Interviewer: The target is a YheO-like protein from Propionibacteriaceae.

Target sequence: MDSEREQILATLQQIVDPVCDTLIGDSEVVLHDLAALPNSIIAIAGNLTGRKVGGRATEQLLELHAAGRLTTRSAYRSVLPDGRRIRSSTMLISDSSGDDVAALCINVDVSAWNELHAMSALVLGEAEYAAPTATSQSDASPVTKEAGELTDIDQLAELILAEVIDHADAPVALMQKQHKVAVVAELKARGFFGLREAAERAAQALQVSRFSVYNYLRELEEGQGDTASGPVS

Starting minibinder: NSERERIRRALLRRYRRVLRRLKRMLAALRRQMERVKKQGDSQSAKILLALFKMFERYLKRQIRAVERKIRKLEAAQ

Modelled complex:
């Protein structure tokens, strides 16, 4: 028991610094020993939050773990205490018995990475990499526990966009057409295109023209698996 | 134009630095995977190898994406 657990933690401790060194932009990699909650940090690299070994897990991590809802999640949006928007990943590691051992958290300020891609798009003449992404820190903050009472259609649109894009396979700056078509398909399935100015919002978030969004929607209609669904035969 | 060419070269230097870092991490990860394999087939070793393979796949994906950017920037000369 302690031997397997100790081996897992020791190995994960050794990868914290190398993983952090490969990340583009200001980053932080945190290893939590879940048996030591709430003061669970046993290794940390980087300095986004000022946390140190022996430090406390975030209230979000503590609440998810206590509720049995802590799970592996990649590249989701989160907000630093100073308001910077970042990309976060959490990997839940269990032993061979299924008992939770560790959480490995990766936090990256992607603004430098996004600027690098925007500059390369300009040099390459690729308008799809231009970054008109509407990033507002209010998108992440005001609807956390009040999500059931949305005060503005714009907030609903931004929430749906953020959730769909957060679960996409690639960051928007790296998306190819097929990725953007898949995002549009998911947005359509959620009723997003019934919202005010939906095509414009999707175009801005995917860094394409509104015309491209309409083309993607037309392609999805033409490519539906039931193209032979007509009653004739 | 000479300003576009300066920016292109600066971008290439930065992407190449990122690529070298990613390749070093991949090599280090593979050495750790080999060490775990030599310790046998315990259940903890299997769990660690699965996690390392997930991260290996992530690193390879990032390396390919950066290599594509480098090739595009080299061709835009």
């Amino acid at each position: 028991m302690d031997s397997e657990r100790e081996q897992i933690l020791a190995t994960l401790q050794q990868i914290v610094d190398p993983v952090c060194d490969t990340l583009i932009g200001d980053s932080e990699v945190v290893l939590h020993d879940l048996a030591a909650l709430p003061n669970s940090i046993i290794a940390i690299a980087g300095n986004l939050t000022g946390r140190k070994v022996g430090g406390r897990a975030t209230e979000q991590l503590l609440e998810l773990h206590a509720a049995g809802r802590l799970t592996t999640r990649s590249a989701y949006r989160s907000v630093l205490p100073d308001g910077r928007r970042i990309r976060s990943s959490t990997m839940l590691i269990s032993d061979s018995s299924g008992d939770d051992v560790a959480a490995l958290c990766i936090n990256v300020d992607v603004s430098a990475w996004n600027e690098l891609h925007a500059m390369s798009a300009l040099v390459l003449g690729e308008a799809e990499y231009a970054a008109p992404t509407a990033t507002s820190q209010s998108d992440a903050s005001p609807v956390t526990k009040e999500a059931g009472e949305l005060t503005d259609i714009d907030q609903l649109a931004e929430l749906i966009l953020a959730e769909v894009i957060d679960h996409a396979d690639a960051p928007v700056a790296l998306m190819q057409k097929q990725h953007k078509v898949a995002v549009v398909a998911e947005l359509k399935a959620r009723g997003f295109f019934g919202l005010r100015e939906a095509a414009e919002r999707a175009a801005q978030a995917l860094q394409v023209s509104r015309f491209s969004v309409y083309n993607y929607l037309r392609e999805l209609e033409e490519g539906q698996g039931d193209t032979a669904s007509g009653p004739v035969s | 134009n000479s300003e576009r060419e300066r920016i292109r070269r600066a971008l290439l230097r930065r992407y190449r630095r990122v690529l070298r870092r990613l390749k070093r991490m991949l090599a280090a990860l593979r050495r750790q995977m080999e060490r775990v394999k030599k310790q046998g087939d315990s259940q903890s070793a299997k769990i660690l190898l699965a996690l390392f393979k997930m991260f290996e796949r992530y690193l390879k994906r990032q390396i390919r994406a950066v290599e594509r950017k480098i090739r595009k920037l080299e061709a835009a000369q």

Designer: Every structure and outcome here is computed rather than measured.

Interviewer: The first step is Lys69Arg, in the binder's second helix, where lysine rests against the target's His117. Does it improve predicted binding?

Designer: It appears so, and this becomes the baseline. Arg69 hydrogen-bonds to target Ser120 and forms a salt bridge with Glu126, probably helped by its broad guanidinium group. The pose also shifts, adding hydrogen bonds from binder Tyr15 and Ser44 to target Ser120 and Thr11, respectively.

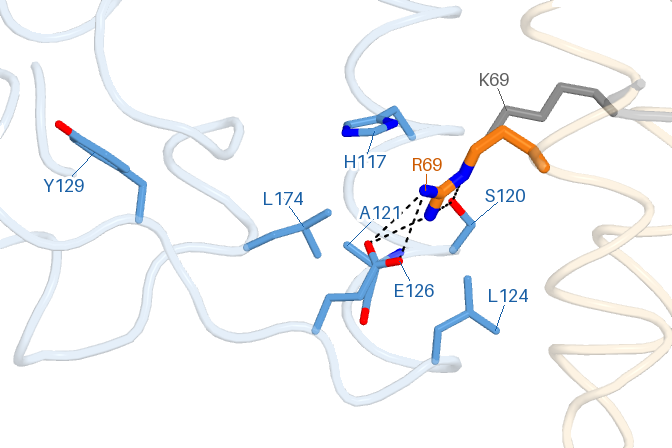
Lys69Arg, with the old side chain gray, the new one orange, and target residues including His117, Ser120 and Glu126 blue. Here and below, any dashes link polar atoms that lie close in one sampled model; the text goes by what most predictions agree on, which may be fewer bonds.

Interviewer: In that helix, Phe52 has no steady partner and Ala76 grazes target Leu124. Does Phe52Trp+Ala76Leu weaken binding?

Designer: No, predicted binding is about unchanged, so the baseline stays. Trp52 reaches target Ile15 and Val19, and Leu76 meets target Val123 and Leu124. Losses elsewhere, including binder Ser44's hydrogen bond, may offset the gains.

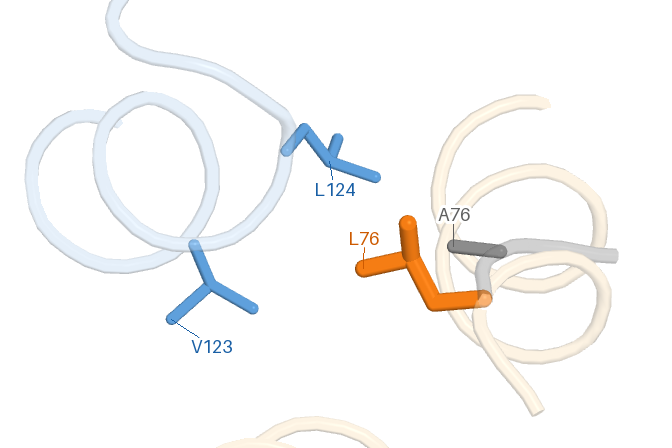
Ala76Leu beside target Val123 and Leu124.

Interviewer: Second-helix Leu51 only brushes target Leu12, Ile15, Met91 and Leu104. Is Leu51Val bad news for binding?

Designer: No, the prediction is neutral, and the baseline stands. Val51 settles against the last three, so the shorter, branched side chain seems to fit this hydrophobic patch without helping by itself.

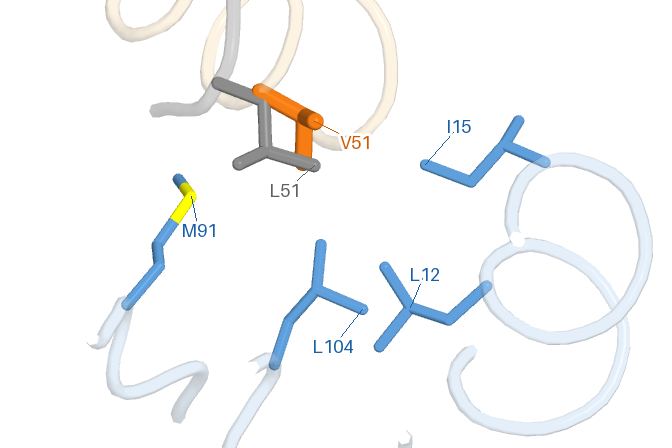
Leu51Val among target Leu12, Ile15, Met91 and Leu104.

Interviewer: Second-helix Phe55 lies against target Val19 and Ile106, while Arg69 holds target Ser120 and Glu126. Would Phe55Trp+Arg69Asp bind more strongly or more weakly?

Designer: More weakly, the prediction says. Trp55 contacts target Val19, Thr22 and Leu23, but Asp69 loses both partners, and the first helix loses contacts too. An acid near target Glu126 or extra bulk at binder position 55 could be responsible.

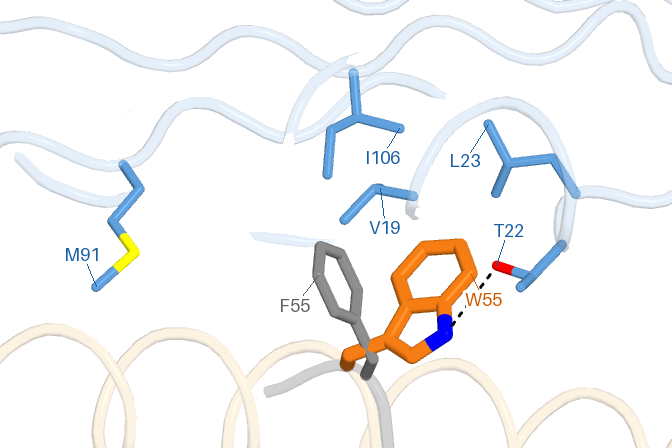
Phe55Trp with target Val19, Thr22, Leu23 and Ile106.

Interviewer: In the first helix, Tyr15 touches target Leu116 and hydrogen-bonds to Ser120, while Val18 meets target Trp113. Is the binder improved by Tyr15Ala+Val18Gln?

Designer: It appears not; predicted binding worsens greatly, and no reliable pose emerges. Removing an aromatic ring and making its neighbor polar plausibly spoils the packing, though their effects can't be separated.

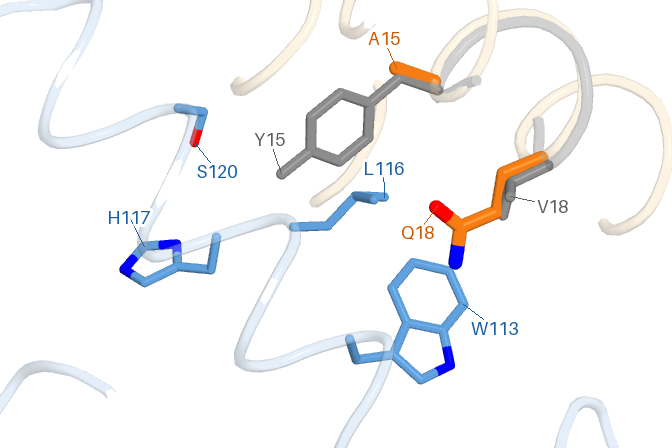
Tyr15Ala+Val18Gln laid onto the earlier pose, with target Trp113, Leu116, His117 and Ser120.

Interviewer: First-helix Arg21 leans on target Ile24, and second-helix Arg61 has no lasting contact. Does Arg21Leu+Arg61Tyr make a weaker binder?

Designer: Yes, it is predicted to be weaker. Neither new residue engages the target steadily. Losing the Ile24 contact or two positive charges may matter, but neither mutation can be singled out.

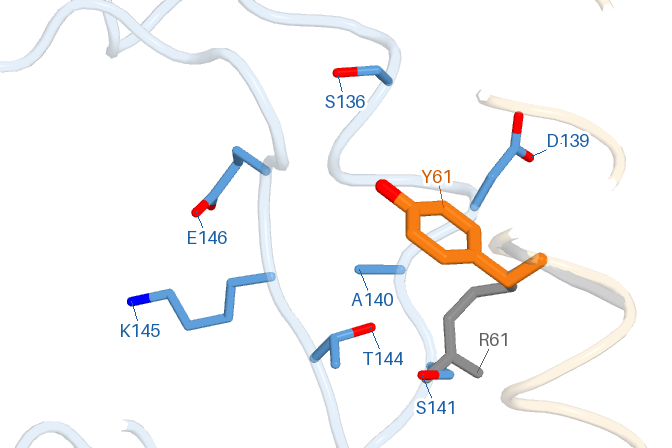
Arg61Tyr, with the old binder laid onto the new pose, near target Asp139, Thr144 and Glu146.

Interviewer: First-helix Leu11 nestles against target Met119, Ser120 and Val123. Frankly, is Leu11Arg bad news?

Designer: Yes, modelled binding suffers badly, and the binder can't be placed with confidence. The likely cause is a long, charged side chain on a largely nonpolar patch, where shedding its water is costly.

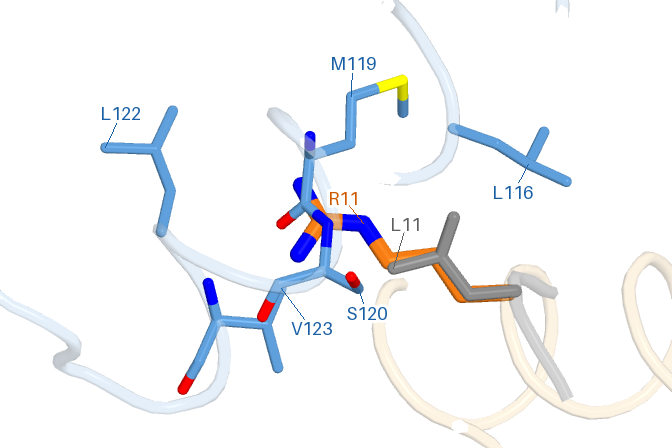
Leu11Arg laid onto the earlier pose, facing target Met119, Ser120 and Val123.

Interviewer: Back in the second helix, Leu51 skims the patch around target Met91, and Ala76 skims target Leu124. Would Leu51Tyr+Ala76Glu be a stronger or weaker candidate?

Designer: Far weaker by prediction, with no dependable pose. Tyrosine may be too large for that patch, or glutamate may be unwelcome beside the target's leucine.

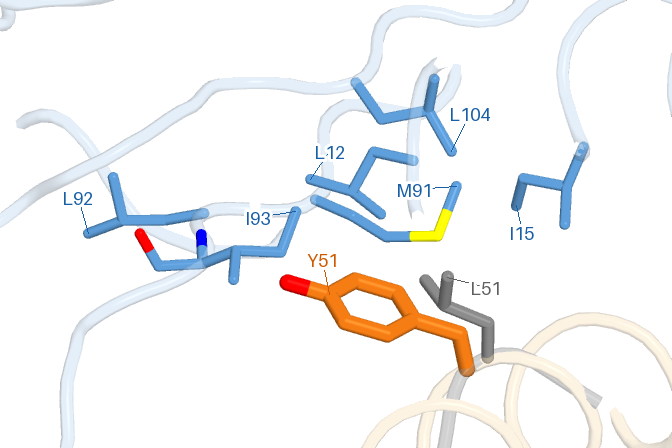
Leu51Tyr laid onto the earlier pose, among target Leu12, Ile15, Met91 and Leu104.

Interviewer: Leu51Val+Phe55Val changes that same loosely fitting leucine, along with the ring touching target Val19 and Ile106. Does it improve the binder?

Designer: The prediction says so, and both mutations enter the baseline. Val51 fits against target Ile15, Met91 and Leu104, while Val55 keeps target Val19. Since Leu51Val alone is neutral, the gain seems to need Phe55Val, by itself or in combination. Smaller side chains may let the helix seat better.

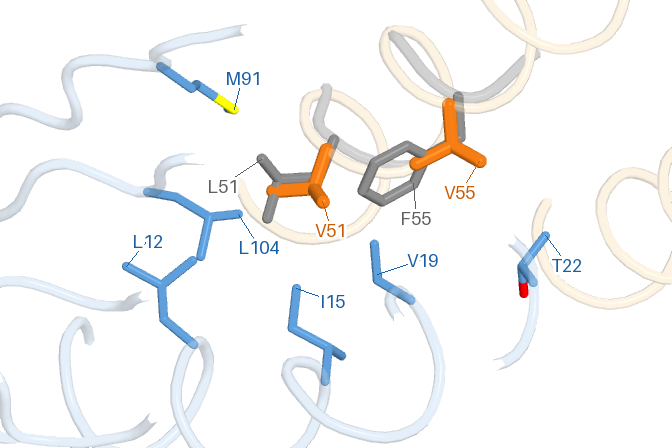
Leu51Val+Phe55Val, with the old binder laid onto the new pose, beside target Ile15, Val19, Met91 and Leu104.

Interviewer: Earlier in that helix, Gln43 hydrogen-bonds to target Glu4 and touches Ile8, while Ser44 hydrogen-bonds to target Thr11. Does Gln43His+Ser44Ile weaken binding?

Designer: No, predicted binding strengthens, and both are carried forward. His43 hydrogen-bonds to the backbone of target Ser94, Asp95 and Ser96, and Ile44 lies against target Gln7 and Thr11. The backbone grip, the added nonpolar surface or both could explain it.

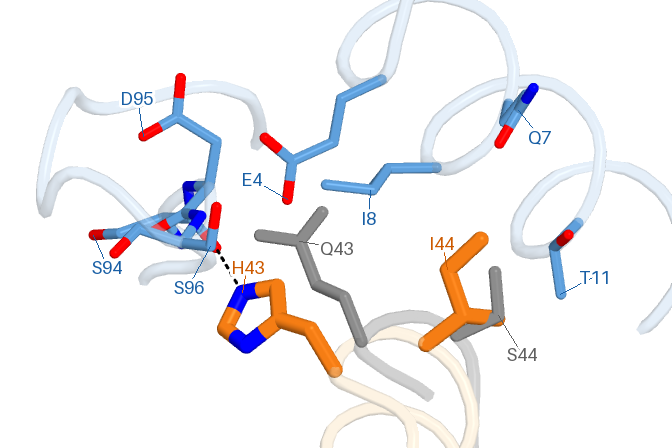
Gln43His+Ser44Ile, with the old binder laid onto the new pose, near target Gln7, Thr11, Ser94, Asp95 and Ser96.

Interviewer: Binder Arg61 now grazes target Ala75, and Arg69 still holds target Ser120 and Glu126. Is Arg61Leu+Arg69Lys bad news?

Designer: Yes, computed binding suffers. Leu61 finds no steady partner, and Lys69 trades both polar links for contact with target His117. Reversing the first step is a plausible cause, although Arg61Leu may contribute.

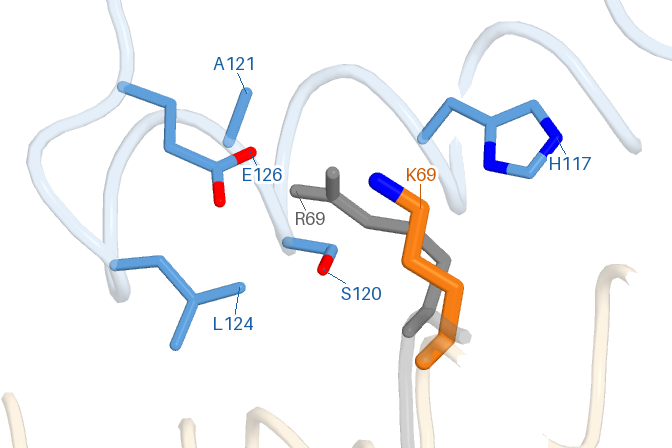
Arg69Lys with target His117, Ser120 and Glu126.

Interviewer: First-helix Leu22 touches target Ile24, while Arg61 hardly reaches target Ala75. Would Leu22Phe+Arg61Glu be stronger or weaker?

Designer: Neither; it is predicted to be about equivalent and isn't kept. Phe22 adds target Trp113, and Glu61 has no stable contact. Binder Tyr58 and Gln62 lose contacts, perhaps cancelling the gain.

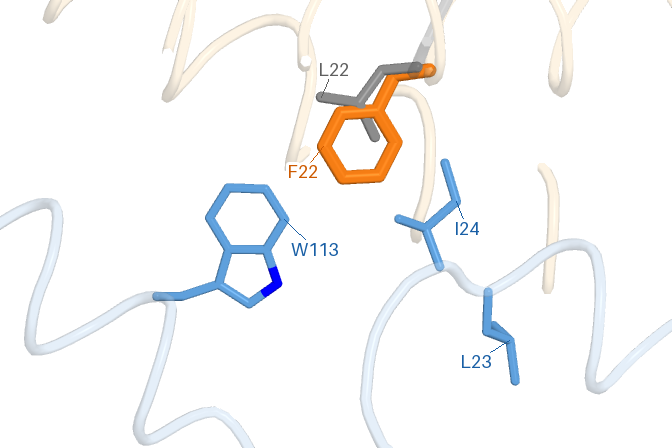
Leu22Phe beside target Leu23, Ile24 and Trp113.

Interviewer: Asn1, at the binder's tip, brushes target Leu159 and Glu163, and first-helix Arg14 forms a salt bridge with target Glu149. Does Asn1Pro+Arg14Lys improve things?

Designer: It appears not; predicted binding hardly moves, and the baseline holds. Pro1 has no steady partner, and Lys14 rests on target Leu116 instead. The salt bridge seems dispensable, or the new packing compensates.

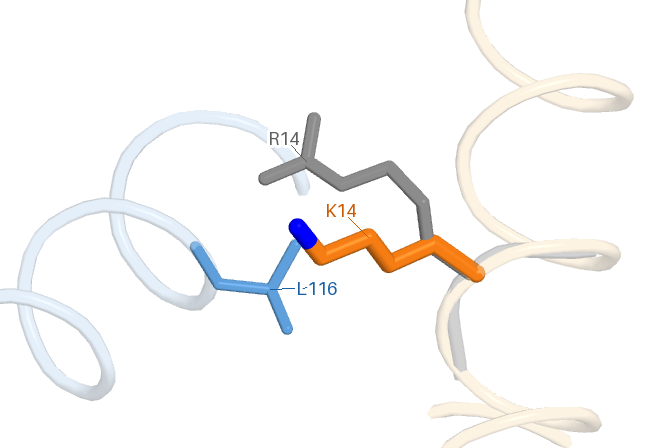
Arg14Lys, with the old binder laid onto the new pose, beside target Leu116.

Interviewer: First-helix Val18 sits against target Trp113. Does Val18Ala weaken the binder?

Designer: No, modelled binding is much the same, and valine stays. Alanine still reaches the tryptophan, as binder Leu22 now does, so valine's extra bulk seems unnecessary.

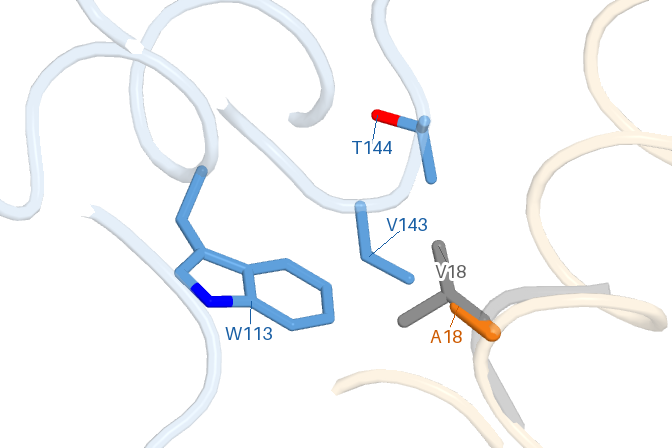
Val18Ala with target Trp113, Val143 and Thr144.

Interviewer: Binder Leu11 covers target Met119, Ser120 and Val123. Second-helix Tyr58 touches target Leu23 and Val108 and hydrogen-bonds to the backbone of Ile24. Is Leu11Arg+Tyr58His bad news?

Designer: Yes, predicted binding falls. The pose shifts and Arg11 has no steady contact, while His58 spreads over the target's strands and hydrogen-bonds to its Ser89. Leu11Arg is the likelier culprit, given its effect alone.

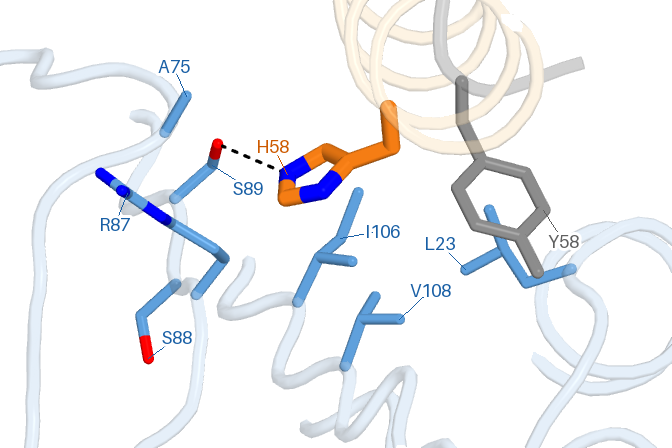
Tyr58His among target Leu23, Ala75, Ser89, Ile106 and Val108.

Interviewer: First-helix Arg17 pairs with target Glu146 and Glu149, and Arg69 with target Ser120 and Glu126. Would Arg17Lys+Arg69Gln be stronger or weaker?

Designer: Neither, by prediction, so the baseline remains. Both positions lose their salt bridges, but Gln69 keeps the hydrogen bond to target Ser120. Lysine and aspartate lack that bond, suggesting it matters more here than positive charge.

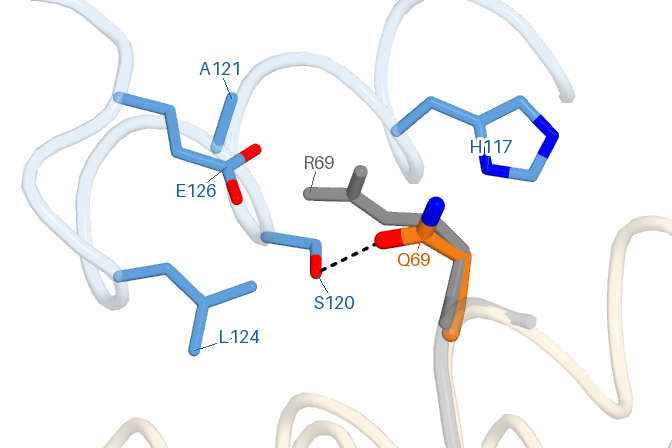
Arg69Gln with target His117, Ser120 and Glu126.

Interviewer: Which design comes out best overall?

Designer: The one carrying Gln43His+Ser44Ile+Leu51Val+Phe55Val+Lys69Arg. It is predicted to bind far better than the start, with a confidently modelled interface.

Final sequence: NSERERIRRALLRRYRRVLRRLKRMLAALRRQMERVKKQGDSHIAKILLAVFKMVERYLKRQIRAVERRIRKLEAAQ

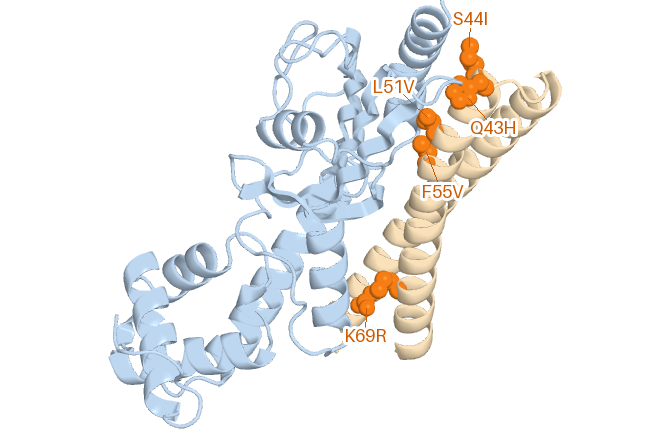
The final complex, with the target pale blue, the binder pale orange and the mutated side chains as orange spheres.

Interviewer: So what does this target want from a binder?

Designer: On the binder's first helix, the predictions favor nonpolar Leu11 against target Met119 and Val123, and probably aromatic Tyr15 against target Leu116 and Ser120. Binder position 18 accepts valine or alanine.

On the second helix, they favor compact valines together at 51 and 55, histidine at 43 paired with isoleucine at 44, and a side chain at 69 that can hydrogen-bond to target Ser120.

They disfavor arginine at binder position 11 and prefer arginine to lysine at 69. Alanine at 15, glutamine at 18, tyrosine at 51, tryptophan at 55, aspartate at 69 and losing Arg21 are also suspect, though each appears only alongside another mutation. Extra contacts alone don't reliably raise predicted binding.